# Reading an antibody interface with an ASCH domain-containing protein

The starting design is an antibody Fv that sits across helices and loops of an ASCH domain-containing protein from Eubacteriales.

Target sequence: MTEIEMWNEYNKINMNAQNYEAWSFGGNTPEMPDFLADLVLRGIKTATASAYPCYLYENAPLPALGGYNIILNTKGEAVCITETLKVYKIPFDQVSEEHAYKEGEFERTLESWRKIHAEIFTKELKCIGKEFTENMIVVCEEFKVVYPIKES

Starting design: VH: EVQLLESGGGLVQPGGSLRLSCAASGFTFDDYAMSWVRQAPGKGLEWVSAISDDGDETYYADSVKGRFTISRDNSKNTLYLQMNSLRAEDTAVYYCVKIIMGFSLLFFLGLGSWGRGTTVTVSS VL: QSVLTQPPSVSEAPGQRVTIACSGSSSNIGSRYVSWYQQLPGKAPTLLIYYDRMRPSGVSDRFSGSKSGTSASLAISGLQSEDEADYYCAALDISSESIVFGGGTKVTVL

This is the structural model for those sequences.
């Protein structure tokens, strides 16, 4: 299913939804985007975090509250549609156990979350000439799947 | 295409040493944790060791701990296994393997690409 | 003894479905992801399934993985003579910080 096909199906259910952004999760391996997309589809992953310095470097807007996102796999196929429920900035070292649990990866613990994200952010920041620090600002986003419609 | 080519195997006496190498190509080597897995003749698979993408974390099976040292040179896209104090039970085919999740054993999803293996025989 | 338990062999007629069980514990299968490997006679192993159920590119959809609690299963549908091989399950064991394998299951096509 393409992103346009999935959006059209969702618009039949929610005619007020007008815009979406389509994207895939980042990762160092071809398996990472598919792994994370599946966690989202299954409702296990309901949050994500990104490096705020990357937004500043690219002069990009932060994620919009109430925005729709079509999550793509590595083949460019649409996996699901999410609605953004919460967006906030917080220092990396102050990210909560609750956020780490919502990210849904592995043990879903703060220790695991910090190890994964310190590695990812170190590599991303190096590409823009910056270093990872534990007090750097991250952008946390919470979301829910709105398509496909979950069956009881 | 991912390629992993092991070398350095051979015949060695008990107590001896060998150094295995694995030349990697077709992927960004320094983005992935790597592993050695061995298989004794007629036996199943046995995990030996793993190393993180930057080399800062190393992990060993109890059977080789203290005798084997895993290392990597990311500038040469090469994984190594230094095997000291070799024993008859170390006789096996040794496979170089790319770990799927990328950077650490603790985030393991699977053993992706496997080399063809190199044979180590420990015999008098 | 392998840490994960597999039957030593299974067999079925061509075209049929075979399943291979893999039993572990809360420190491995119960908390971590399962992967499956095929080893053809005289060859290196190849990845069939990672993350409990995901097939890498090039692996037939005749292969499927599933997990429940501390047990996992590999199913092969439409069994073909080319599927005669040894099959291994694996997972990270968090308590030992080690990858643990099952003992392997030989699949025979009758």
């Amino acid at each position: 299913m393409t992103e346009i096909e999935m959006w059209n199906e969702y618009n039949k259910i929610n005619m007020n939804a007008q815009n979406y952004e389509a994207w895939s999760f980042g990762g160092n391996t071809p398996e990472m985007p598919d792994f994370l997309a599946d966690l989202v589809l299954r409702g296990i992953k309901t949050a994500t975090a990104s490096a705020y310095p990357c937004y500043l470097y690219e002069n990009a807007p932060l994620p919009a509250l109430g925005g729709y996102n079509i999550i793509l796999n590595t083949k460019g196929e649409a996996v699901c549609i999410t609605e953004t429920l919460k967006v906030y900035k917080i220092p990396f070292d102050q990210v909560s156990e609750e956020h780490a649990y919502k990210e849904g990866e592995f043990e879903r613990t703060l220790e695991s979350w910090r190890k994964i994200h310190a590695e990812i952010f170190t590599k991303e920041l190096k590409c823009i000439g910056k270093e990872f620090t534990e007090n750097m600002i991250v952008v946390c986003e919470e979301f829910k799947v709105v398509y496909p419609i979950k069956e009881s | 295409e991912v390629q992993l080519l092991e070398s350095g195997g051979g015949l060695v006496q008990p107590g001896g040493s060998l150094r295995l190498s694995c030349a990697a190509s077709g992927f960004t080597f320094d983005d992935y944790a790597m592993s050695w897995v061995r298989q004794a003749p007629g036996k199943g698979l046995e995990w030996v060791s793993a190393i993180s993408d930057d080399g800062d974390e190393t992990y060993y099976a109890d059977s080789v701990k203290g005798r084997f040292t895993i290392s990597r040179d990311n500038s040469k896209n090469t994984l190594y296994l230094q095997m000291n104090s070799l024993r008859a039970e170390d006789t096996a085919v040794y496979y170089c393997v790319k770990i799927i999740m990328g950077f650490s054993l603790l985030f393991f999803l699977g053993l992706g690409s496997w080399g063809r293996g190199t044979t180590v025989t420990v015999s008098s | 003894q392998s840490v994960l338990t597999q039957p030593p062999s299974v067999s079925e007629a061509p075209g049929q479905r075979v399943t291979i069980a893999c039993s572990g514990s809360s420190s491995n299968i119960g908390s971590r992801y399962v992967s499956w490997y095929q080893q053809l006679p005289g060859k290196a192993p190849t990845l069939l399934i990672y993350y409990d159920r995901m097939r890498p590119s090039g692996v037939s959809d005749r292969f499927s993985g599933s997990k429940s609690g501390t047990s996992a299963s590999l199913a092969i549908s439409g069994l073909q003579s080319e599927d005669e091989a040894d099959y291994y399950c694996a997972a990270l064991d968090i308590s030992s910080e080690s990858i643990v394998f099952g003992g392997g299951t030989k699949v025979t096509v009758l």

The prefixes H: and L: mark the antibody's heavy and light chains, and residues without a prefix belong to the target. Numbering runs sequentially along each chain. All structures and effects on binding here are computed, and none has been tested experimentally.

The third heavy-chain binding loop, CDR-H3, lays hydrophobic side chains against the target's M32, F35, F106 and I116. Acidic heavy-chain residues pair with K115 and K123, while the light chain reaches F35, D38, F106 and E107. Each design is compared with the template, meaning the best design so far.

## CDR-H3 and the hydrophobic patch

Design 1 makes the change H:L109Y and ranks lower than the starting design, which remains the template. The leucine rests against F35 and F106, whereas the tyrosine variant cannot be placed reliably on the target. A larger, more polar side chain may fit poorly here, though there are no dependable new contacts to confirm that.

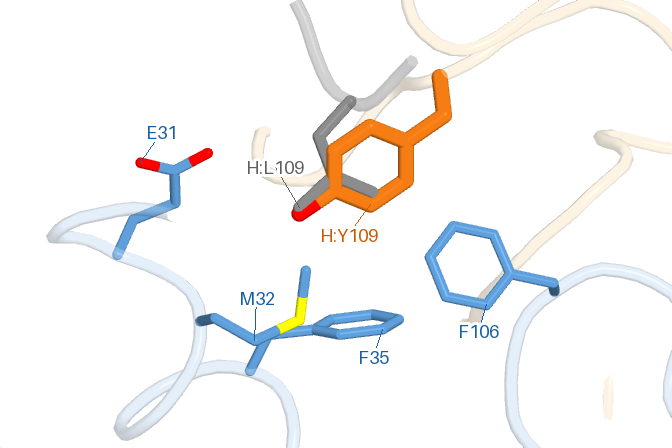
H:L109Y beside F35 and F106, with the old side chain in gray, the new one in orange and target residues in blue. Each close-up shows one of several predicted models, with close polar atoms joined by dashes; the text counts only contacts that most of the models share.

Design 2, H:I100Y + H:F107E, also ranks lower and is set aside. The tyrosine touches E31 as the isoleucine does. The glutamate stays against F106 and I116 but loses K115, while H:M101 leaves F106 and L:Y51 loses its hydrogen bond to D38. Placing a charge on a hydrophobic surface is a plausible cost, although the two changes cannot be separated.

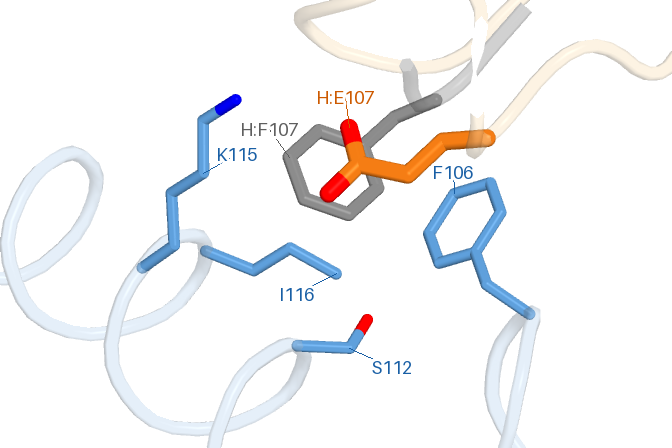
H:F107E near F106, K115 and I116.

With H:F103W, design 3, the modelled interaction gets stronger. The phenylalanine contacts I116 and E119, while the larger tryptophan spans N28, M32, E119, I120 and K123. H:L106 also comes against K115. This wider coverage seems to outweigh the loss of the salt bridges from H:D31 to K123 and from H:E57 to K115. Design 3 becomes the template.

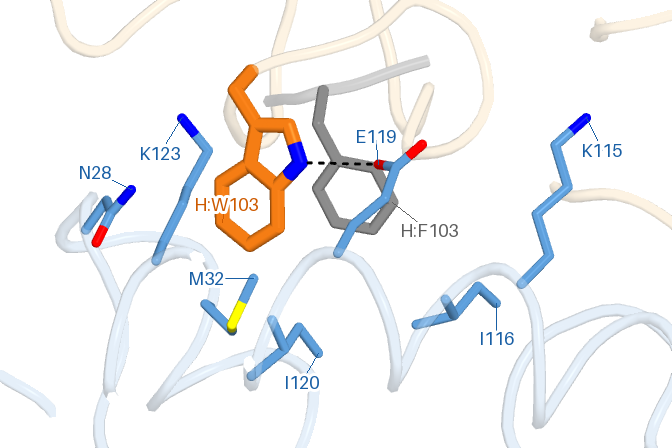
H:F103W among N28, M32, I116, E119, I120 and K123.

Design 4 combines H:M101L + H:F107V and ranks far lower. In the template, the methionine lies along E31, M32 and F35, and the phenylalanine covers F106 and I116. The variant has no well-defined position on the target. Shorter, branched side chains may fail to fill this space despite being hydrophobic, and neither is kept.

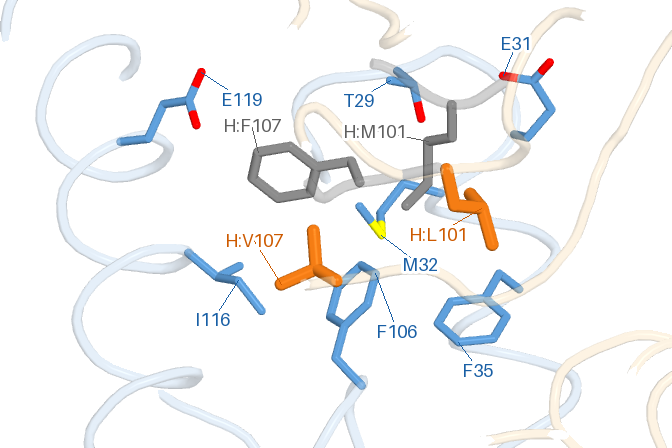
H:M101L + H:F107V with E31, M32, F35, F106 and I116.

## Around E119 and the neighboring contacts

In design 5, H:S104R + L:Y33Q, the modelled interaction gets much weaker, so the template stays. The serine only grazes E119, but the tyrosine lies against F35 and F106 and hydrogen-bonds to the F106 backbone. No trustworthy arrangement emerges for the variant. Losing the ring could explain this, as could crowding by the arginine.

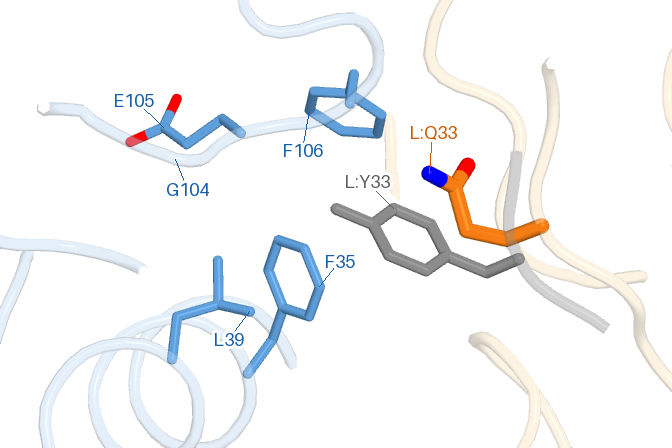
L:Y33Q near F35, L39 and F106.

H:L106T, design 6, leaves the ranking about the same. The leucine's contact with K115 gives way to a hydrogen bond from threonine to E119. H:S104 also bonds to E119, and L:E97 forms a salt bridge with K115. These polar contacts may only just repay the cost of shedding water, and the template is unchanged.

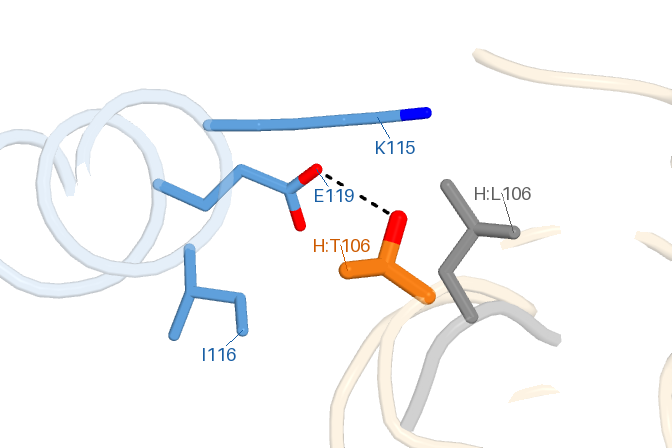
H:L106T beside K115, I116 and E119.

Design 7, H:Y32K + H:M101N, ranks far below the template and is dropped. The tyrosine touches T29 and hydrogen-bonds to E31, next to the methionine's contacts with E31, M32 and F35. With both replaced, the antibody's placement is uncertain. A short polar asparagine probably suits M32 and F35 poorly, but the lost tyrosine may matter too.

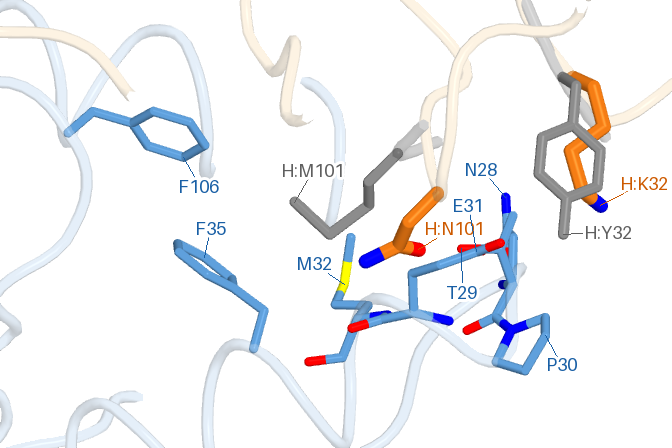
H:Y32K + H:M101N laid onto the template's pose, near T29, E31, M32 and F35.

Design 8 pairs H:E57S + H:L106T and ranks higher. The glutamate sits close to the similarly charged E119, whereas the serine makes no lasting target contact. The threonine touches K115 and I116, and the polar contacts of design 6 return. Since H:L106T alone makes little difference, the gain points to H:E57S, at least alongside threonine, probably through relief of charge repulsion. Both changes enter the template.

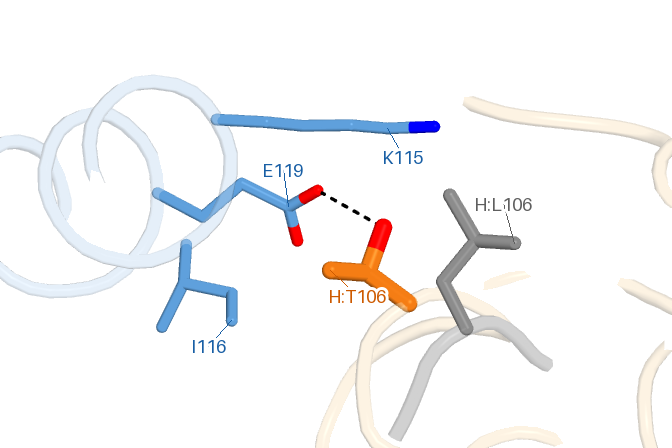
H:L106T in design 8, with K115, I116 and E119.

## The rim and center of the interface

The modelled interaction gets stronger in design 9, L:S31P + L:M54K, which becomes the template. The serine only brushes F106 and E107, while the proline settles against E107. Neither the template's methionine nor the new lysine holds a steady target contact. Elsewhere, H:T106 leaves K115 and L:R53 loses its salt bridge to D38. Proline may stiffen the loop and lysine may complement an acidic surface, but the contacts do not clearly explain the gain.

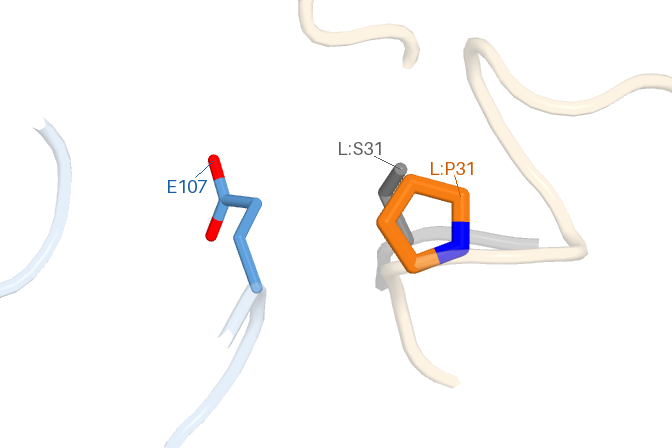
L:S31P next to E107.

Design 10 carries H:M101W alone and ranks far lower. The tryptophan retains the methionine's contacts with E31, M32 and F35 and adds F106, while H:F107 loses M32. Touching more of the target does not guarantee a better fit: the rigid ring may disturb a space that flexible methionine fills comfortably. Methionine stays.

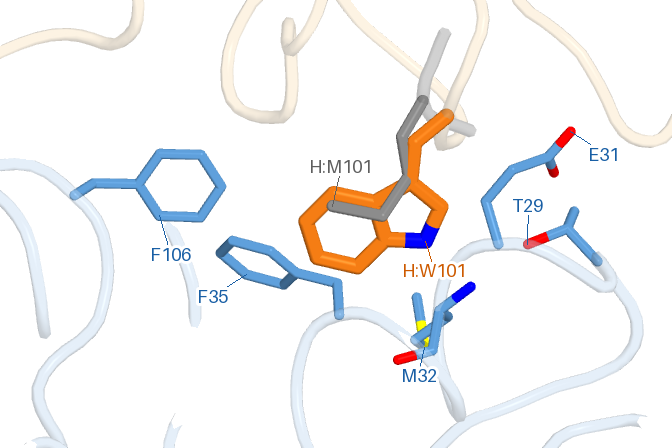
H:M101W among E31, M32, F35 and F106.

With H:S104G, design 11, the modelled interaction gets weaker. Glycine lacks the hydroxyl with which serine can bond to E119, and it makes no steady contact of its own. The lost hydrogen bond, perhaps together with a floppier loop, is the likely cost. The template keeps its serine.

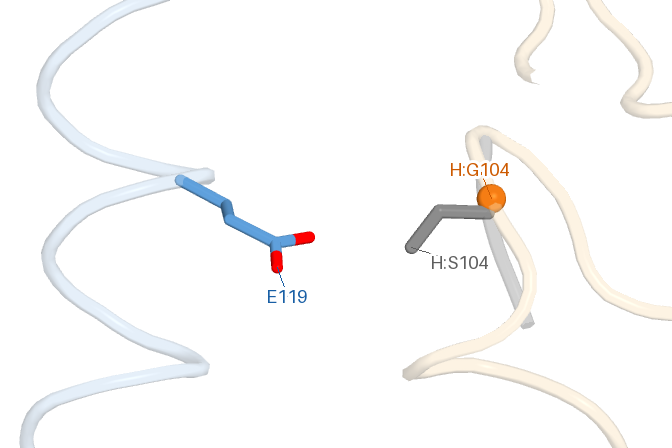
H:S104G beside E119.

Design 12, H:D31E, ranks about level with the template and is not adopted. Aspartate and glutamate both rest against N28. With charge and contact preserved, this position appears to tolerate the extra length without profiting from it.

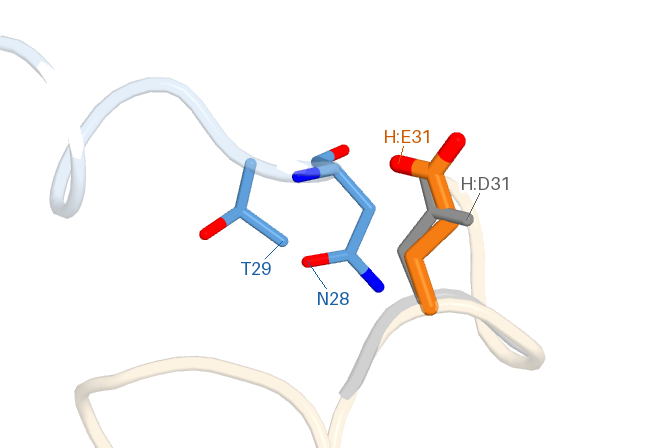
H:D31E near N28 and T29.

## The light chain at E107 and D38

L:R32F, design 13, makes the modelled interaction much weaker and is discarded. The arginine lies along F106 and E107 and forms a salt bridge with E107. Phenylalanine cannot pair with that charge, and the variant finds no reliable placement. This single change suggests that the arginine is an important anchor.

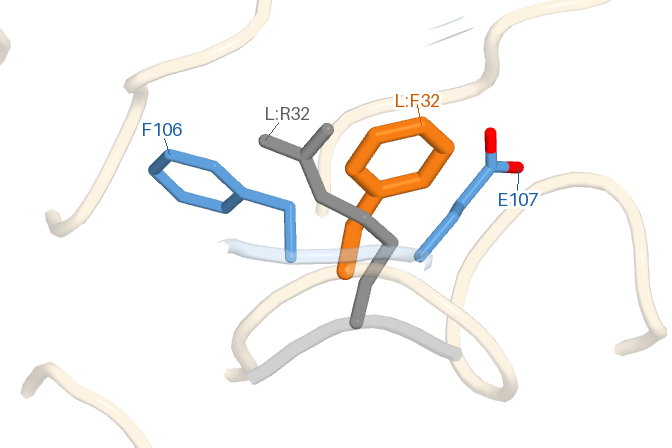
L:R32F with F106 and E107.

Design 14, L:R32K + L:I94L, ranks far lower as well, and neither change is kept. Lysine preserves the salt bridge to E107 but loses F106, and leucine touches E107 as isoleucine does. F106 also trades its contact with H:F107 for one with H:L109. Arginine's broad, flat end may offer something beyond charge, though L:I94L could share the blame.

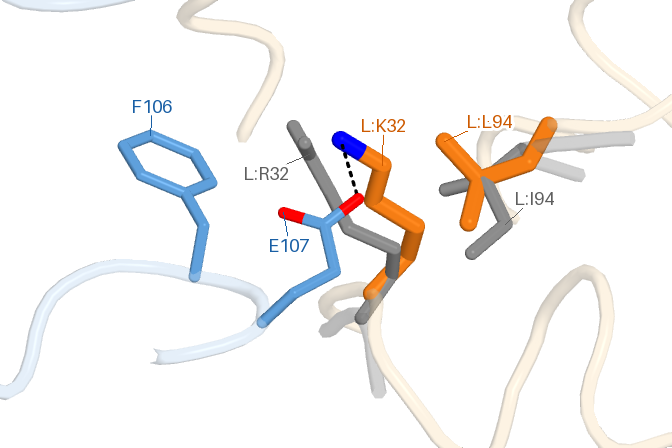
L:R32K + L:I94L beside F106 and E107.

For design 15, H:F108N + L:Y51F, the ranking is lower and the template stands. Both the old and new residues at H:108 only skim F106. At L:51, phenylalanine keeps the contacts with F35, D38 and L39 but gives up the hydrogen bonds to D38 and R42, and elsewhere H:T106 loses I116. The missing hydroxyl is a plausible cause, although asparagine could also unsettle CDR-H3.

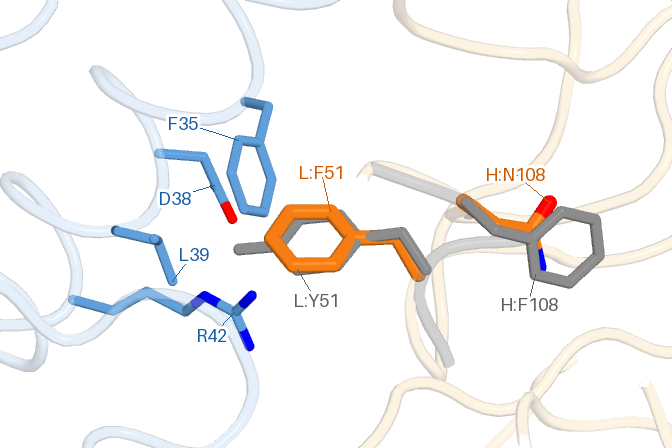
H:F108N + L:Y51F with F35, D38, L39 and R42.

Design 16 introduces H:L109N + L:P31D, and the modelled interaction gets far weaker. The template's leucine touches F35 and its proline touches E107, but the variant's position is too uncertain to assign contacts. Asparagine removes hydrophobic surface, and aspartate would bring a negative charge near E107. Either could hurt, and both are left behind.

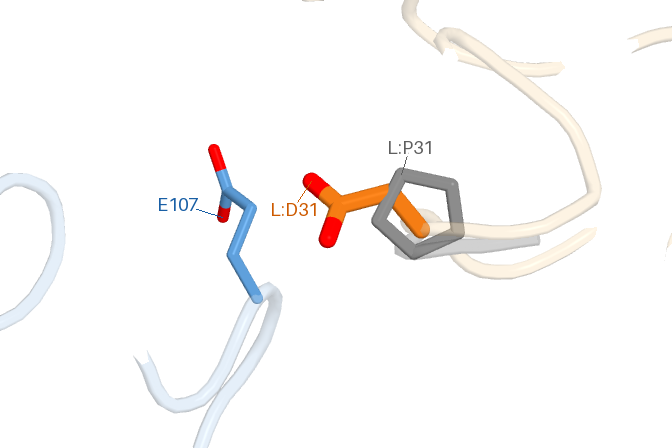
L:P31D laid onto the template's pose, next to E107.

Design 17, L:R32M + L:Y51F, ranks much lower and is not carried forward. Methionine still lies against F106 and E107, and phenylalanine against F35, D38 and L39. The salt bridge to E107 and the hydrogen bonds to D38 and R42 disappear, however, and H:I100 loses E31. Nonpolar contact seems unable to replace these polar links, though each change's share is unknown.

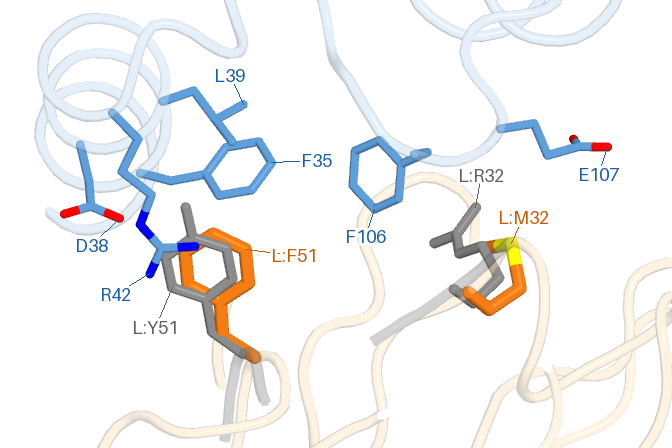
L:R32M + L:Y51F with F35, D38, R42, F106 and E107.

## The whole interface

The best design overall is design 9, which carries H:E57S + H:F103W + H:L106T + L:S31P + L:M54K. It ranks far higher than the starting design, and its interface is predicted with confidence.

Final design: VH: EVQLLESGGGLVQPGGSLRLSCAASGFTFDDYAMSWVRQAPGKGLEWVSAISDDGDSTYYADSVKGRFTISRDNSKNTLYLQMNSLRAEDTAVYYCVKIIMGWSLTFFLGLGSWGRGTTVTVSS VL: QSVLTQPPSVSEAPGQRVTIACSGSSSNIGPRYVSWYQQLPGKAPTLLIYYDRKRPSGVSDRFSGSKSGTSASLAISGLQSEDEADYYCAALDISSESIVFGGGTKVTVL

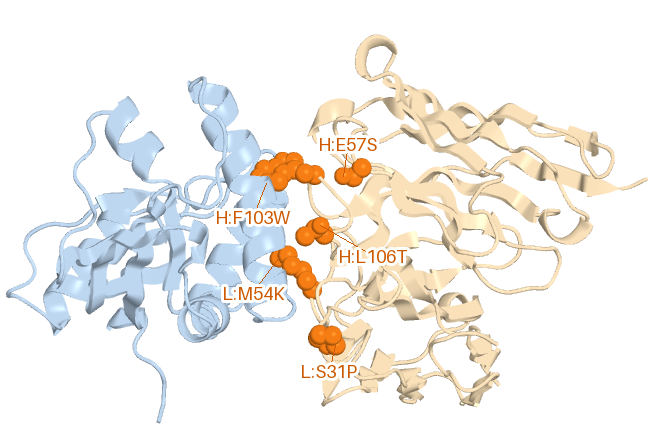
The whole final complex, with the target in pale blue, the antibody in pale orange and side chains that differ from the start as orange spheres.

The predictions favor a closely fitted hydrophobic center over M32, F35, F106, I116 and I120. Tryptophan suits H:103, where it reaches from N28 to K123, while H:101 does best with flexible methionine and H:109 with leucine. The rings of H:F107 and L:Y33 also look worth keeping, although their replacements appear only in paired changes.

Around that center, the predictions favor polar partners for the target's acidic residues. These are arginine at L:32 for E107, a small hydroxyl side chain at H:104 for E119, and probably tyrosine at L:51 for D38 and nearby R42. Neutral serine is preferred to glutamate at H:57, at least with threonine at H:106. Proline at L:31 and lysine at L:54 are supported as a pair.

The same predictions argue against bulky rings at H:101 or H:109, polar or shortened side chains on the hydrophobic patch, acidic residues facing E119 or E107, and changes that preserve surface contact while giving up the polar links to E107 and D38.